# Mutating a nanobody against a DUF2141 protein

We begin with a 121-residue nanobody, seated against strands, loops and a short helical stretch of a DUF2141 domain-containing protein from Chitinophagaceae.

Here is the target: MVFFLQQVSLAQSKIIADISNFENDKGMCRACLFNSAASFKGESGNPFQCVQVTINQKRSQVQFDNVPAGTYAIFLFHDTNRNNKMDKNFMGIPKEGYGASLNKLPFASAPTFDENKFPVTNGTTVHLSIKLRNL

And here is the starting binder: QLQLVESGGGLVQPGGSLRLSCAASGRTGMALEMAWVRQPHGKGLEYIATIFYLGGGTWYSDSVKGRFTISRDNAKNTLYLQMNSLKPEDTAMYYCARLVLEADGTFKEYKGQGTQVTVSS

Predicted complex (target, then binder):
Amino acid sequence: MVFFLQQVSLAQSKIIADISNFENDKGMCRACLFNSAASFKGESGNPFQCVQVTINQKRSQVQFDNVPAGTYAIFLFHDTNRNNKMDKNFMGIPKEGYGASLNKLPFASAPTFDENKFPVTNGTTVHLSIKLRNL
Amino acid sequence: QLQLVESGGGLVQPGGSLRLSCAASGRTGMALEMAWVRQPHGKGLEYIATIFYLGGGTWYSDSVKGRFTISRDNAKNTLYLQMNSLKPEDTAMYYCARLVLEADGTFKEYKGQGTQVTVSS
């Protein structure tokens, strides 16, 4: 009897996003990876994974490791009102740019998961270039 | 337009508990952060609890840490504040707030009309 229980090598994939068009290097880039439309809108569920990264020369790179195969979208923004720490205790209104994984940023609506979704397959590296829309 | 409606306030004795609710409706933007903010009579606004939806965590001011708990029910699109061990100093108008990316690409903060909490013997 041959059972492959736990034999599945979760050859987890990696996502690397190069982000450009920051207005300046202040604050942080806050980026989240989502695996559903409802979580992308903040209506149901949570982001799959979130990171905060520094900005240098108006560019940044985010990396999501150990990503199971599936369909994902990224939303990110320039948070100039916060330090490097995720648990900063002050809510400010950001006035800086934002972006999404496939650069589908409508003028008359918020970005959507369906317009920005991309597949991840086992054992691959997905590379994205994301250009911020500045406010 | 996003509308936020708070409920659950009232009069309670010191040491008591209350649970505030905030129902959201009528919106199309992306929710980024959700918070409870209070305003004692004649005083400024104080942010007391925040869920950083796009940051994955929660934050509490020192004045409420350990006594208040922020939570949400995304299926009901409702934000909660569990308030335990209430003190007279907690007497205030309590507002829920939400930071949203609007359809026009701007970030806006919405605040409800508030619910009064009075802690008095």

Numbering runs sequentially along each chain, without an antibody scheme. Every structure, and the effect of every mutation, is inferred by computation rather than measured.

The binder's M30, L54 and L101 gather around the target's F75, while its Y53 lies against the target's F34, G42 and P47. Binder A31 and A103 form backbone hydrogen bonds with target K41 and S109, respectively. We compare each candidate with its parent, the best design so far.

## G105V and F107Y

With G105V and F107Y, predicted binding deteriorates, so we keep the parent. There, G105 just grazes the target's Y98 and L135, and binder F107 rests on target P94. The candidate has no reliable pose, so we cannot tell whether the branched valine or the added hydroxyl is responsible.

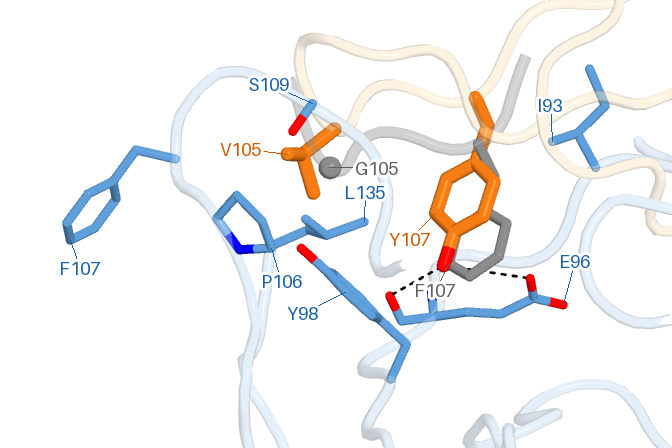
G105V and F107Y appear near target I93, Y98 and L135, with old side chains gray, new ones orange and target residues blue. Throughout, dashed lines are the polar contacts of just the one model drawn; the discussion ignores those that don't recur across predictions.

## G105W and E109T

Modelled engagement by the G105W and E109T candidate wanes. Tryptophan replaces the same glycine, and threonine shortens a side chain that lay against target I93. Again the pose is uncertain. Position 105 may have little room, but neither substitution there is tested alone.

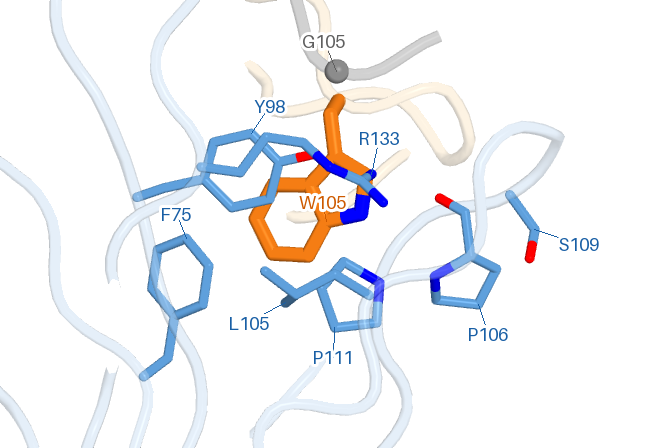
G105W is laid onto the parent's pose, near target F75, Y98 and P111.

## T28L and M34I

Upon T28L and M34I, the complex is predicted to form less readily. The original residues only brush the target's K41 and G42, respectively. With no dependable pose for the candidate, these light contacts don't explain the loss.

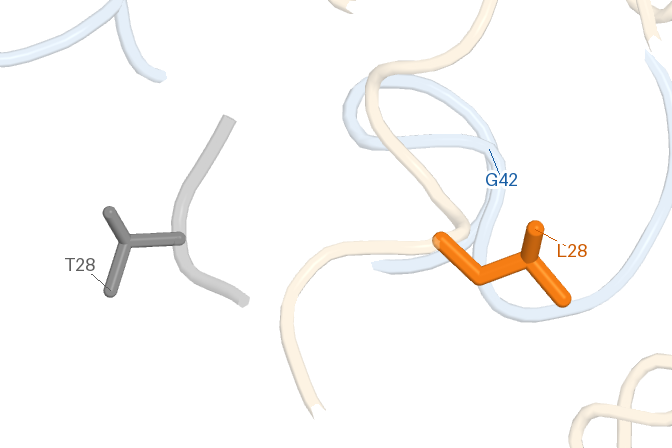
T28L is laid onto the parent's pose, beside target G42.

## A103S

A103S is predicted to be roughly neutral for affinity. Serine, like alanine, sits against target S109 and keeps the backbone hydrogen bond to it. That bond needs no particular side chain, which probably explains the tolerance. The parent keeps its alanine.

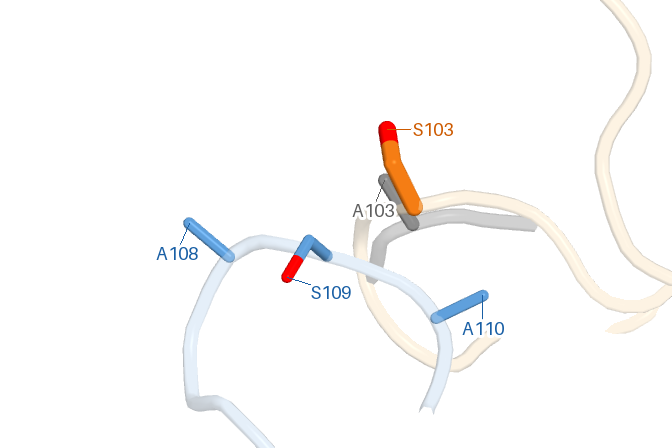
A103S is shown with target A108, S109 and A110.

## Y53T

The Y53T candidate is expected to engage the target less strongly than the parent does. Besides covering target F34, G42 and P47, the tyrosine hydrogen-bonds to the backbone of target S39 and G45. Threonine also has a hydroxyl but presumably lacks the reach, though we have no trustworthy pose to check.

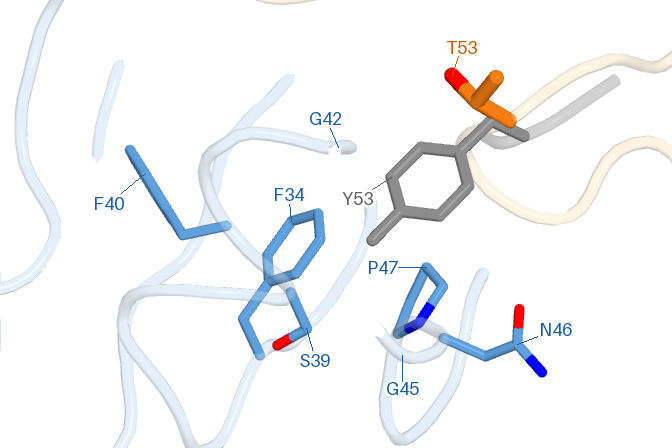
Y53T is shown among target F34, S39, G42, G45 and P47.

## A31L and E33G

With A31L and E33G, predicted binding improves, and this becomes the parent. Leucine keeps the backbone hydrogen bond to target K41 and adds contact with target G42. Glycine gives up the glutamate's salt bridge to target R82 and its contact with target M91, and only skims target F90, against which binder T50 now settles.

Notice that a design can lose a salt bridge and still come out ahead. Added packing at 31 or freed space at 33 could be why; we cannot separate them.

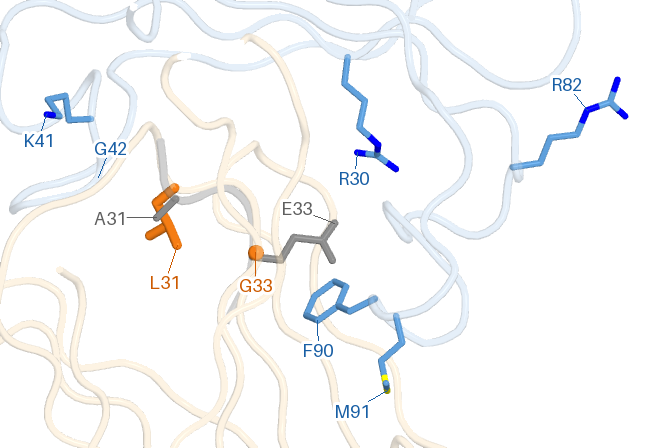
A31L and E33G are shown with target K41, G42, R82, F90 and M91.

## G29Y and G56I

Computed engagement by the G29Y and G56I candidate falls sharply. In the parent, G29 lightly touches target K41 and A110, and G56 grazes target R30. Bulky replacements may crowd the interface or strain the binder's loops, but no reliable pose emerges.

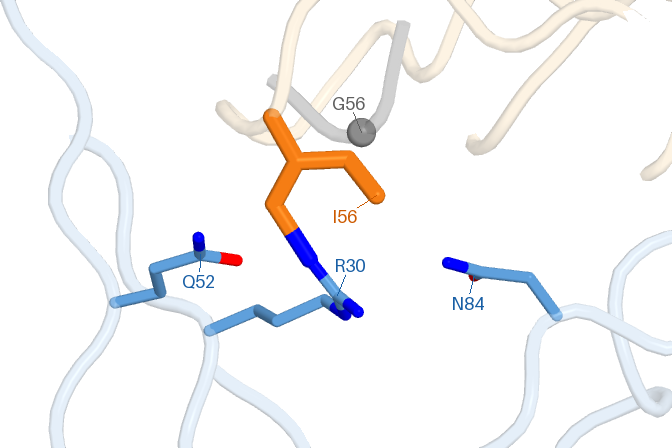
G56I is shown near target R30, Q52 and N84.

## Y53N

Upon Y53N, the modelled complex forms far less readily. In this parent, the tyrosine hydrogen-bonds to the backbone of target S39 and lies against target G42, N46 and P47. Asparagine's placement is uncertain, but as with threonine, a short polar group seems a poor substitute for the ring.

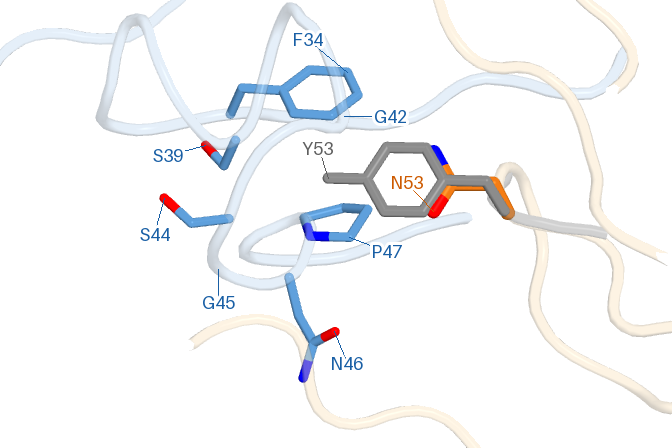
Y53N is shown among target S39, G42, N46 and P47.

## G33Y

G33Y is predicted to reduce affinity greatly. The glycine scarcely meets target F90, and the tyrosine candidate cannot be placed with confidence. Limited room here would fit both this result and the earlier gain when glutamate was removed.

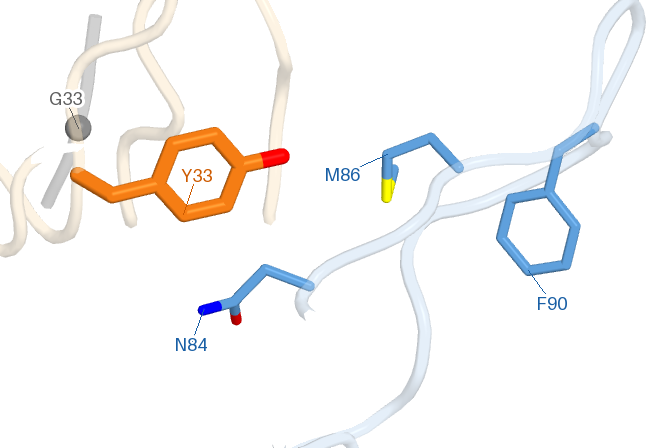
G33Y is shown beside target N84, M86 and F90.

## Y53A and E109D

The Y53A and E109D candidate is expected to bind far less strongly than the parent. Alanine removes the ring and hydroxyl, while aspartate shortens a glutamate that now rests on target M91. The pose is unresolved. The single mutations make position 53 a likely cause, though 109 may contribute.

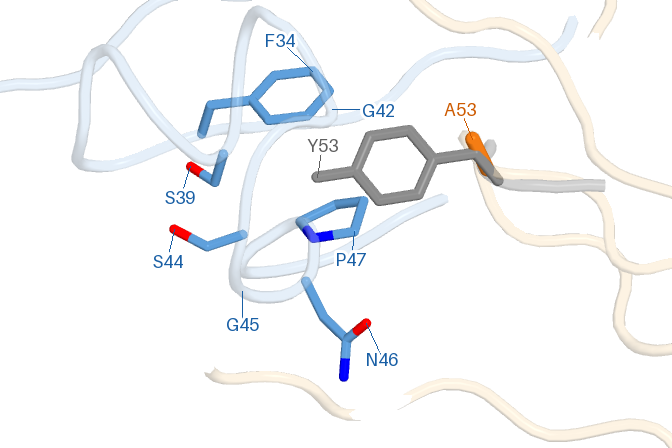
Y53A is shown with target F34, S39, N46 and P47.

## G29L and F107A

With G29L and F107A, predicted binding deteriorates. Leucine turns a glancing touch on target A110 into fuller contact. But where the phenylalanine reached target I93, E96 and L135, alanine keeps only I93, and binder G55 loses its backbone hydrogen bond to target R30. These losses plausibly outweigh the gain.

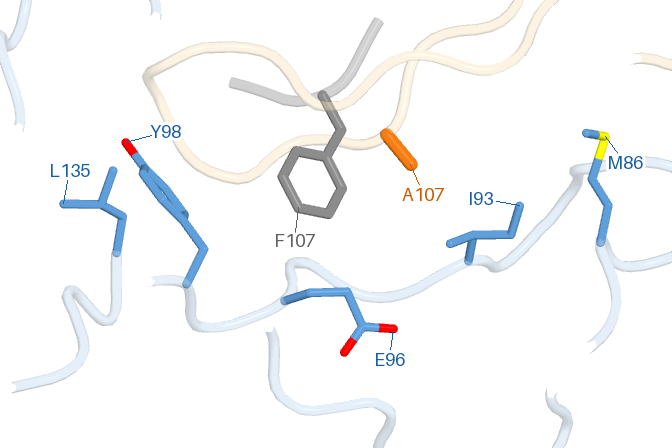
Binder F107A is shown with target I93, E96, Y98 and L135.

## W59Q and E102D

Modelled engagement by the W59Q and E102D candidate strengthens, and we carry both forward. The tryptophan had no consistent target contact, whereas glutamine just reaches target M86. Aspartate grazes target A110 as glutamate did. Elsewhere, binder F107 gains contact with target Y98, while binder Y47 and A103 lose their packing against target M91 and S109, respectively. This mixed picture doesn't clearly explain the improvement.

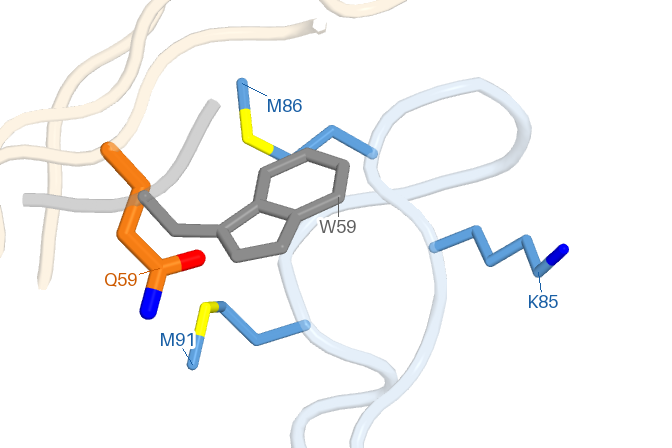
W59Q is shown near target K85, M86 and M91.

## L32H and F52W

Upon L32H and F52W, the complex is predicted to form much less readily. The parent's L32 brushes target F75, and its F52 leans on target M91. Histidine may be too polar for these greasy surroundings, or tryptophan too large. Without a dependable pose or separate tests, both remain possible.

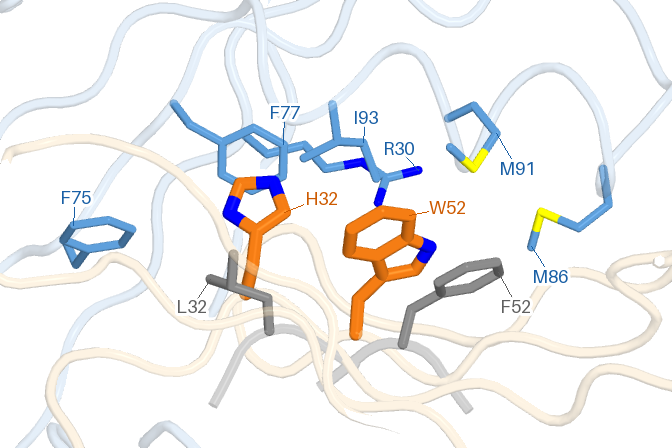
L32H and F52W are shown with target F75, F77, M86 and M91.

## L54M

L54M is predicted to enhance affinity, and the candidate becomes the parent. Methionine keeps leucine's contacts with target C32, F75 and F77 and adds target F34, which leucine touched in the starting design but not in the latest parent. Its longer, flexible chain probably fits this hydrophobic patch better. Binder G105 also gains a backbone hydrogen bond to target Y98.

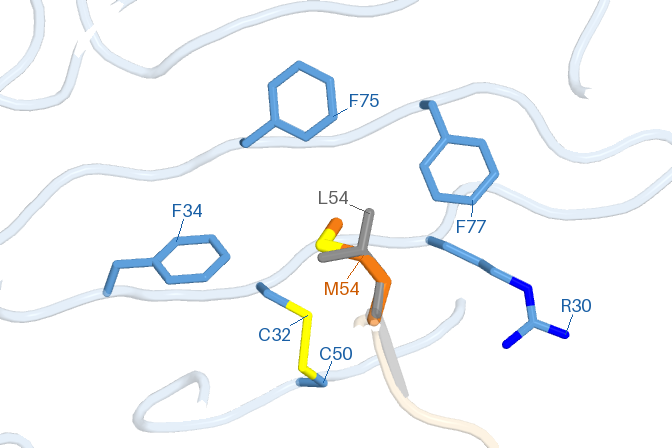
L54M is shown among target C32, F34, F75 and F77.

## L32F and D102S

The L32F and D102S candidate is expected to bind less strongly, so the parent stays. Phenylalanine keeps leucine's contact with target F77 and adds target P94, while serine loses the light touch on target A110.

Other contacts shift too. Binder A35 moves from target F90 to M91, and binder Y47 gains contact with M91 and a backbone hydrogen bond to target K88. Meanwhile, binder F52 and Y53 lose target M91 and N46, respectively. The larger ring may nudge the binder into a poorer fit, but its effect is not isolated.

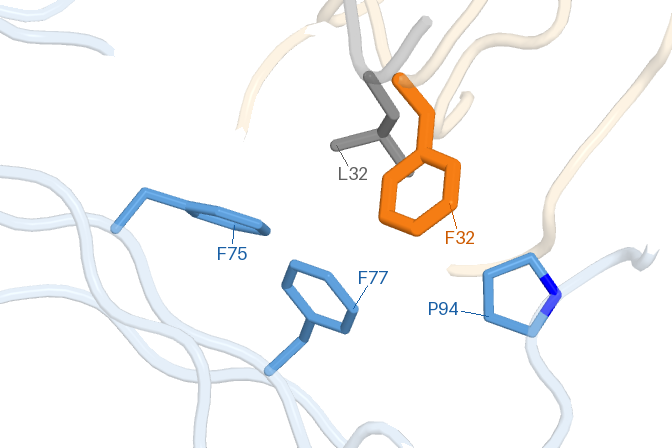
L32F is shown with target F75, F77 and P94.

## A31L, E33G, L54M, W59Q and E102D together

The best design of the series carries these five mutations. It is predicted to bind far better than the start, with a confidently modelled interface.

Here is its sequence: QLQLVESGGGLVQPGGSLRLSCAASGRTGMLLGMAWVRQPHGKGLEYIATIFYMGGGTQYSDSVKGRFTISRDNAKNTLYLQMNSLKPEDTAMYYCARLVLDADGTFKEYKGQGTQVTVSS

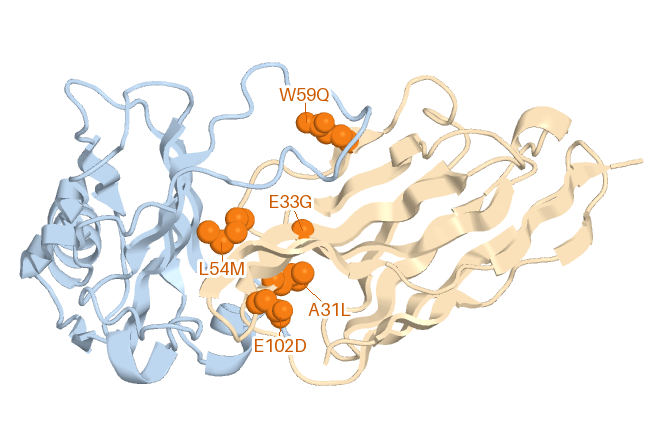
The whole final complex shows the target in pale blue, the binder in pale orange and side chains that differ from the start as orange spheres.

So what does this target want? The predictions favor hydrophobic side chains over its aromatic patch of F34, F75 and F77, supplied by binder M30, L32, M54 and L101, with methionine preferred to leucine at 54. They favor tyrosine at binder 53, where all three candidates with smaller residues fare worse.

In the best model, binder Y47, T50, F52 and L99 cover the target loop from M86 to P94, and binder F107 lays its ring against target P94, Y98 and L135. Binder positions 31, 103 and 105 contribute backbone hydrogen bonds, and 103 accepts serine in the starting design.

The predictions argue against shrinking binder Y53 or putting a large ring at 33. More tentatively, since those mutations come in pairs, they favor keeping glycine at binder 29, 56 and 105, leucine at 32, and phenylalanine at 52 and 107.